# Mutations in a nanobody against a Rhodospirillales UPF0033 domain-containing protein

Target sequence: MTEQNNYSLDITADVCPMTFVRAKLLIEKMSPGQLAEIRLKGMEPLINVPRSLAELGHEIVSIQAEDGAATDGPHRLVVRKK

Starting nanobody, numbered sequentially along the chain: DVQLQASGGGSVQAGGSLRLSCVASQNLPINAVLGWYRQVPGSQRERVALITQFLSLYAGSVEGRFTISRDNAKNSIYLQMNNLKPEDSAVYYCRATDSGVYWGQGTQVTVSS

Co-folded model of the target and the binder:
Amino acid sequence: MTEQNNYSLDITADVCPMTFVRAKLLIEKMSPGQLAEIRLKGMEPLINVPRSLAELGHEIVSIQAEDGAATDGPHRLVVRKK
Amino acid sequence: DVQLQASGGGSVQAGGSLRLSCVASQNLPINAVLGWYRQVPGSQRERVALITQFLSLYAGSVEGRFTISRDNAKNSIYLQMNNLKPEDSAVYYCRATDSGVYWGQGTQVTVSS
Repeated sequence: MTEQNNYSLDITADVCPMTFVRAKLLIEKMSPGQLAEIRLKGMEPLINVPRSLAELGHEIVSIQAEDGAATDGPHRLVVRKK
Repeated sequence: DVQLQASGGGSVQAGGSLRLSCVASQNLPINAVLGWYRQVPGSQRERVALITQFLSLYAGSVEGRFTISRDNAKNSIYLQMNNLKPEDSAVYYCRATDSGVYWGQGTQVTVSS
């Protein structure tokens, strides 16, 4: 583990609810103020993961589609733990 | 409860455009998931477009041709449909999800070749 101050997770191979479960478990390991970058795709994860993390009180800093991705293709979600 | 009224359907030729509207009876919360679905007889309703507070998402078959938008001042969501094709013919329904699920009445879209 070479990036001890930043967290990253790729859940593009997961389906709900495992997408949110894995995102939540990552954030639970973090300290308040730390950032995580989560790579996700698909209509259900793109709707549910940011919404559920925001409902838990975390800050959704950005969501950006990767270059050339379809609307439901891979995105990078940046979340700050609160 | 929230009531949704969909309108704007009609008949157009292929390549044409239509704009669907859906008006809510009261303000929808910012975290609501809003969208348009469509159904042809004998099939399940299919997701066409969704809008959240963070992003808009489209079915692959309509991407680049349809645009969903939200106007909070008018309690409305819209679907701008451009470059319409015969396979877009269906009854279109708006839907809102917050603490419950609310459906609008359908509006028929018919695209002739």

All structures and binding effects described here are computed, not measured.

## Trial 1: phenylalanine 54 to isoleucine, leucine 57 to tyrosine

The predicted consequence of this pair is much worse binding, with no reliable placement on the target. In the starting nanobody's CDR2, Phe54 rests against target Pro50, Ala54, Ile60 and Ile63, while Leu57 meets target Met43, Leu46 and Ile47. Shrinking one hydrophobic side chain or enlarging the other could spoil the fit.

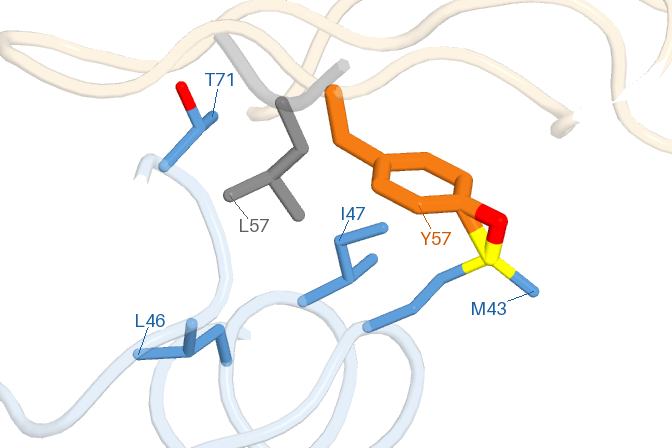
Leucine 57 to tyrosine near target Met43, Leu46, Ile47 and Thr71, with the old side chain gray, the new one orange and target residues blue. Throughout, dashed lines are the polar contacts of just the one model drawn; only those that persist from model to model count as bonds in the text.

## Trial 2: leucine 28 to isoleucine, leucine 57 to valine

The predicted effect on binding is favorable, and this variant becomes the working design. Val57 keeps leucine's hydrophobic partners and adds target Thr71. Target Arg51 gains a hydrogen bond with the backbone of binder Asn31 and packing from binder Thr52 and Phe54. Neither residue at CDR1 position 28 touches the target consistently, but the credit cannot be divided.

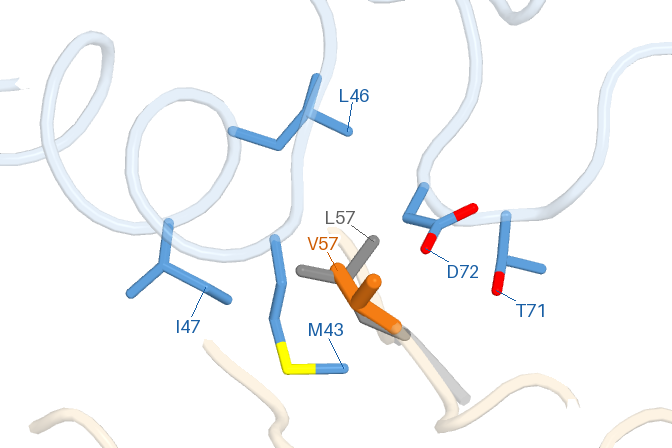
Leucine 57 to valine near target Met43, Leu46, Ile47 and Thr71.

## Trial 3: leucine 50 to isoleucine, alanine 59 to phenylalanine

Taken together, these mutations appear to disfavor binding strongly, and no dependable complex is predicted. In CDR2, Leu50 lies against target Met43 and Ile47, while Ala59 only grazes Met43. Either branching nearer the backbone or a bulky ring could crowd this patch.

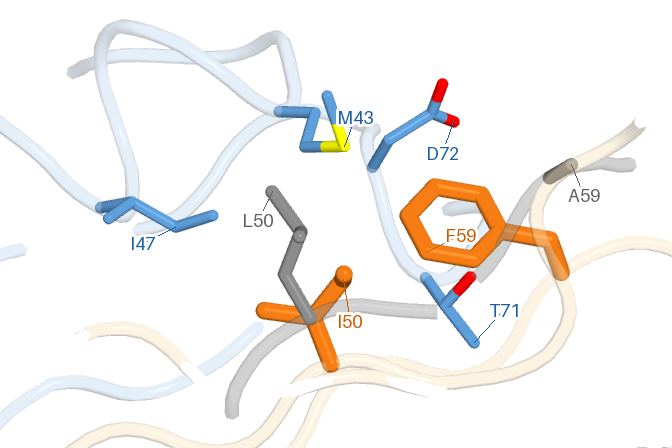
Leucine 50 to isoleucine and alanine 59 to phenylalanine near target Met43, Ile47 and Thr71.

## Trial 4: valine 57 to glutamine

The glutamine variant is expected to be far less able to bind, and its position on the target is uncertain. Binder Val57 sits among target Met43, Leu46, Ile47 and Thr71, a largely nonpolar setting that probably offers a buried amide too few hydrogen bonds.

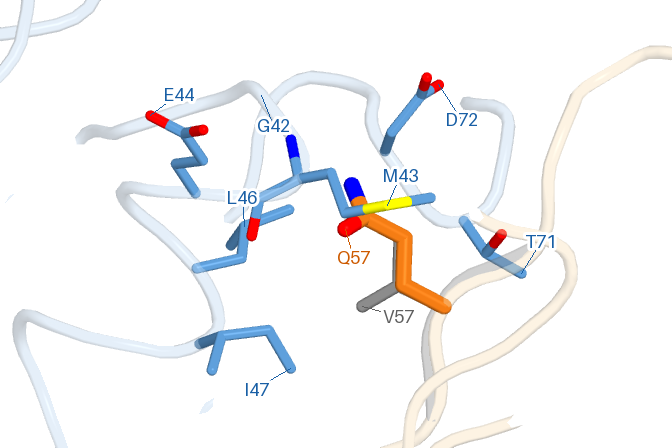
Valine 57 to glutamine, overlaid on the earlier pose, near target Met43, Leu46, Ile47 and Thr71.

## Trial 5: valine 33 to aspartate

Judged against the working design, aspartate confers diminished predicted binding. Val33 in CDR1 touches target Ile47 and Arg51, whereas Asp33 forms a salt bridge with Arg51 but lets go of Ile47. Binder Thr52 and Phe54 also lose Arg51, and Val57 loses Ile47. The charge pair apparently does not repay the lost packing.

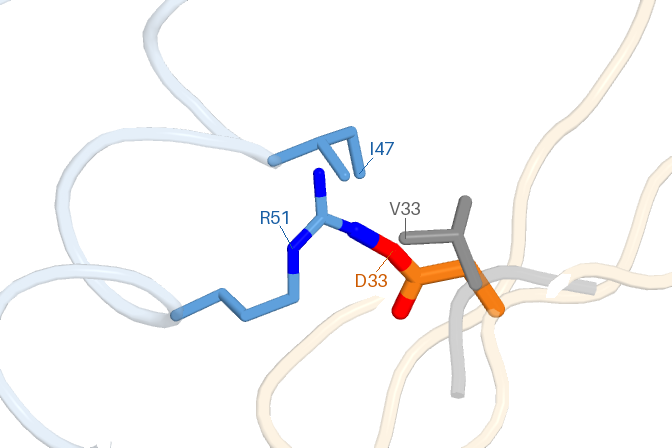
Valine 33 to aspartate beside target Ile47 and Arg51.

## Trial 6: valine 33 to tryptophan, valine 57 to aspartate

Following these mutations, the complex shows severely impaired predicted binding and no trustworthy arrangement. Both binder valines contact target Ile47. Tryptophan may be too large, and aspartate would put a charge against a hydrophobic surface; either could be responsible.

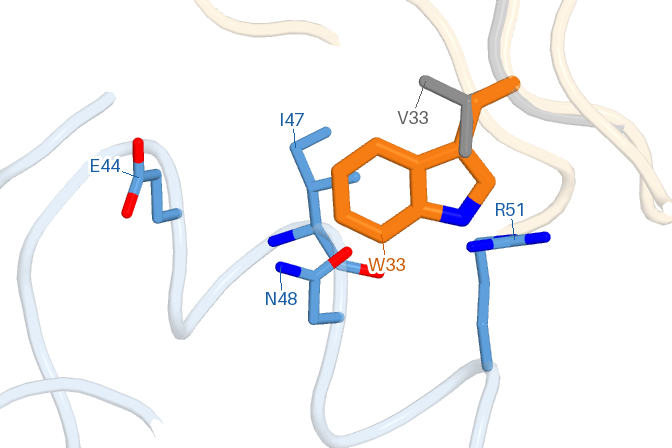
Valine 33 to tryptophan, overlaid on the earlier pose, near target Glu44, Ile47, Asn48 and Arg51.

## Trial 7: alanine 32 to tyrosine, leucine 50 to isoleucine

With this pair, predicted binding worsens sharply and the nanobody cannot be placed reliably. Ala32 in CDR1 only brushes target Arg51, while Leu50 covers target Met43 and Ile47. Isoleucine 50 also features in trial 3, which makes it suspect, though neither trial isolates it.

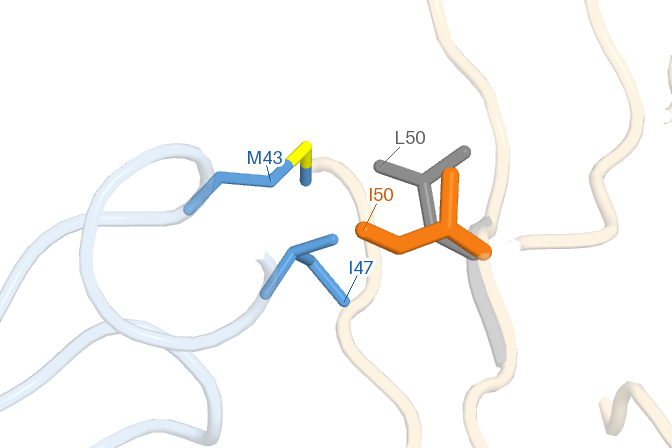
Leucine 50 to isoleucine, overlaid on the earlier pose, beside target Met43 and Ile47.

## Trial 8: threonine 97 to aspartate

The computed effect on binding is essentially null, and the working design keeps threonine. Both residues at this CDR3 position have only marginal contact with target Arg51, so the acid is probably too peripheral to help. Binder Thr52 loses its Arg51 contact without evident cost.

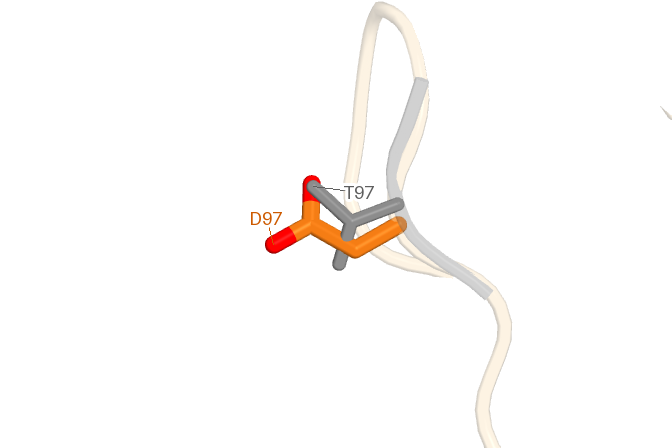
Threonine 97 to aspartate, with no target residue close enough to draw.

## Trial 9: threonine 52 to valine

Taken on its own, this mutation appears highly unfavorable to predicted binding, leaving no credible pose. Thr52 in CDR2 lies against target Ile47 and Arg51. Valine has nearly the same shape, which suggests that the hydroxyl matters, although the contacts do not show how.

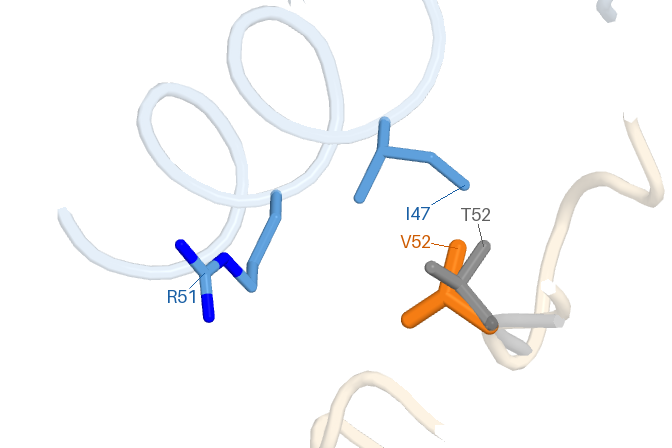
Threonine 52 to valine beside target Ile47 and Arg51.

## Trial 10: serine 56 to threonine, valine 57 to methionine

This variant is expected to be much less able to bind, and it has no settled position on the target. Binder Ser56 only skims target Thr71, while Val57 occupies the patch at target Met43, Leu46 and Ile47. Methionine may be too long there, or threonine's extra methyl may strain CDR2.

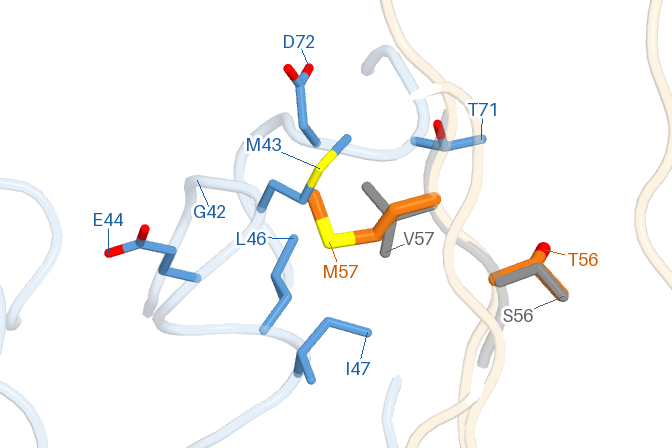
Serine 56 to threonine and valine 57 to methionine, overlaid on the earlier pose, near target Met43, Leu46, Ile47 and Thr71.

## Trial 11: leucine 50 to proline, leucine 55 to isoleucine

Against the working design, this pair confers improved predicted binding, and both mutations are carried forward. Binder Pro50 retains target Met43 and Ile47, while Ile55 keeps target Leu46 but gives up Ile63. These contacts do not explain the gain. Proline or the branched isoleucine might steady CDR2.

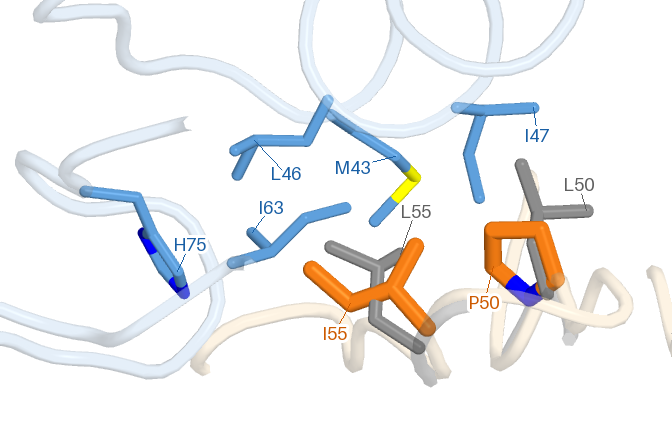
Leucine 50 to proline and leucine 55 to isoleucine near target Met43, Leu46, Ile47 and Ile63.

## Trial 12: valine 57 to leucine

Following this return to the starting residue, the complex shows improved predicted binding, and leucine joins the working design. Binder Leu57 keeps target Met43, Leu46 and Ile47 while dropping valine's contacts with Thr71 and Asp72. It may fill the hydrophobic patch better. Valine was therefore not necessarily the source of the gain in trial 2, though its neighbors have since changed.

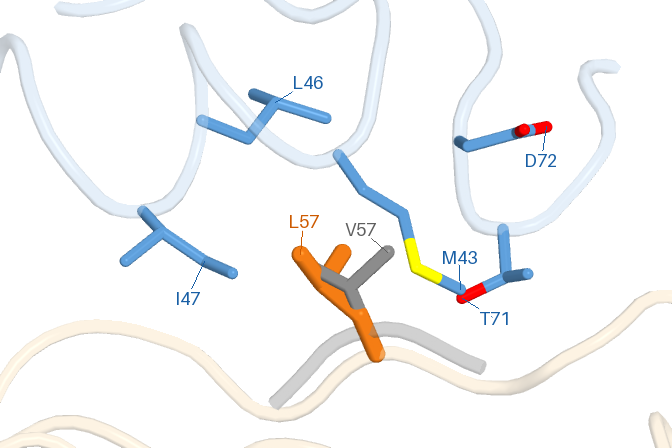
Valine 57 to leucine near target Met43, Leu46, Ile47, Thr71 and Asp72.

## Trial 13: isoleucine 55 to tyrosine, serine 56 to aspartate

Here predicted binding worsens greatly, and no convincing complex emerges. Binder Ile55 rests on target Leu46, and Ser56 lightly touches target Thr71. A large ring or a new charge could each upset this stretch of CDR2.

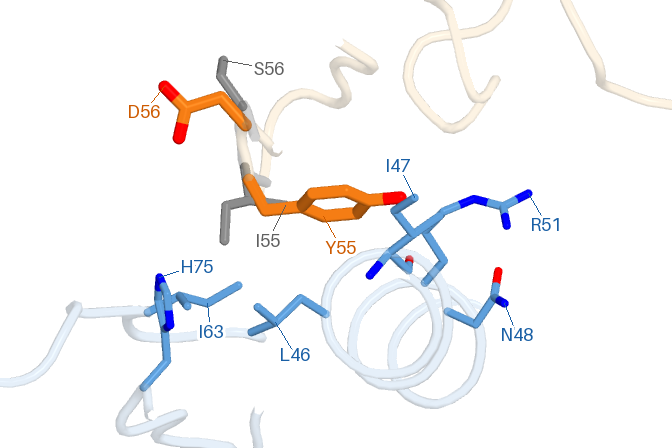
Isoleucine 55 to tyrosine and serine 56 to aspartate, overlaid on the earlier pose, near target Leu46, Ile47, Ile63 and His75.

## Trial 14: isoleucine 55 to asparagine, leucine 57 to phenylalanine

The predicted effect is strongly unfavorable. Binder Phe57 keeps leucine's partners, but Asn55 leaves target Leu46 and only grazes Ile63 and His75. Binder Asn31 also stops packing against target Arg51. Losing hydrophobic cover on Leu46 is a plausible cause, although the ring may contribute.

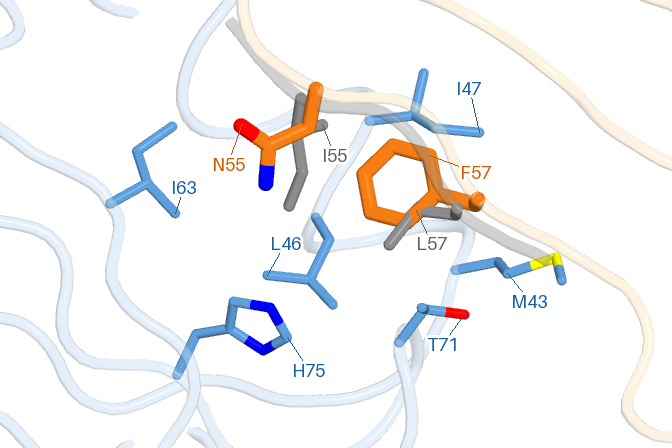
Isoleucine 55 to asparagine and leucine 57 to phenylalanine near target Met43, Leu46, Ile47, Ile63 and His75.

## Trial 15: asparagine 31 to arginine, isoleucine 55 to glycine

Together these mutations appear very damaging to predicted binding. Binder Asn31 hydrogen-bonds to target Glu55 and, through its backbone, to Arg51, while Ile55 covers target Leu46. Neither replacement keeps a lasting contact. The nanobody shifts, separating its Thr52, Phe54 and Leu57 from target Arg51, Ala54 and Met43, respectively. Repulsion between the arginines or glycine's missing side chain could be responsible.

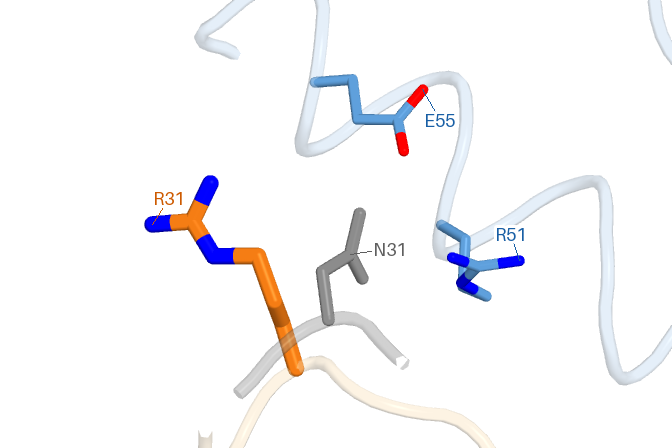
Asparagine 31 to arginine near target Arg51 and Glu55.

## Trial 16: serine 56 to arginine, tyrosine 58 to glycine

This variant is expected to be far less able to bind, and its placement is unresolved. Binder Ser56 sits at the edge of target Thr71, with which Tyr58 makes a backbone hydrogen bond. Glycine could keep that bond in principle but may loosen CDR2, and arginine may not fit.

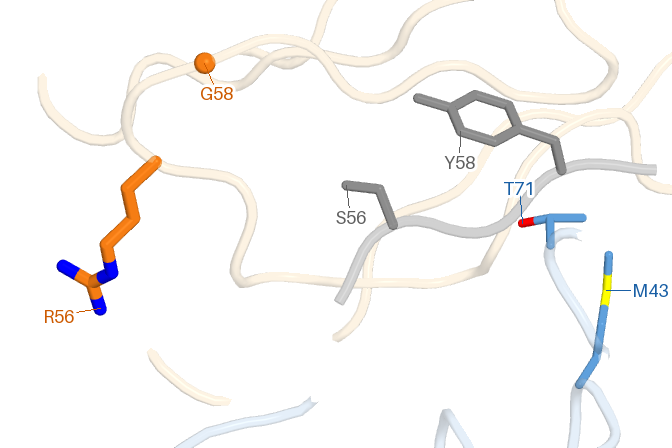
Serine 56 to arginine and tyrosine 58 to glycine, overlaid on the earlier pose, near target Met43 and Thr71.

## The final design and what the target favors

The best design comes from trial 12 and carries leucine 28 to isoleucine, leucine 50 to proline and leucine 55 to isoleucine. It is predicted to bind far better than the start, with a confidently modelled interface.

Final sequence: DVQLQASGGGSVQAGGSLRLSCVASQNIPINAVLGWYRQVPGSQRERVAPITQFISLYAGSVEGRFTISRDNAKNSIYLQMNNLKPEDSAVYYCRATDSGVYWGQGTQVTVSS

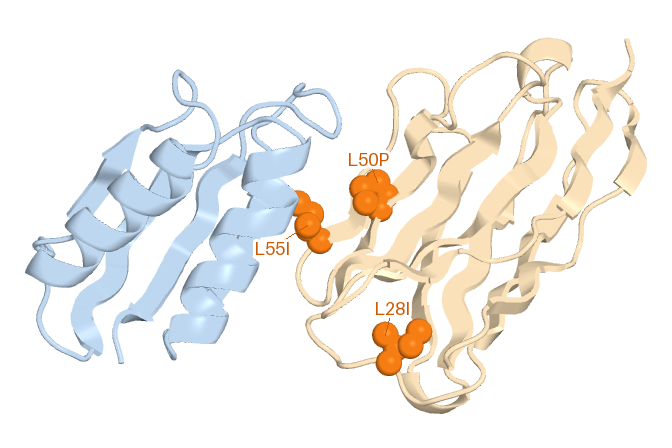
The final complex, with the target pale blue, the binder pale orange and side chains that differ from the start as orange spheres.

The predictions favor nonpolar side chains of modest size over the target's helical Met43, Leu46 and Ile47, supplied by binder Val33, Pro50, Ile55 and Leu57. Binder Phe54, replaced only in a paired mutation, covers target Pro50, Arg51, Ala54 and Ile60. Position 52 prefers threonine to valine.

Polar contacts border this core. Binder Asn31 engages target Arg51 and Glu55, framework Arg47 forms a salt bridge with target Glu44, and binder Tyr58 and Glu63 hydrogen-bond to target Thr71.

The predictions argue against glutamine at binder position 57 and against trading the packing of Val33 for a salt bridge. An acid at 97 offers no apparent gain. Paired mutations suggest further caution with isoleucine at 50, anything larger than serine at 56, and aromatic, polar or absent side chains in place of Ile55 or Leu57.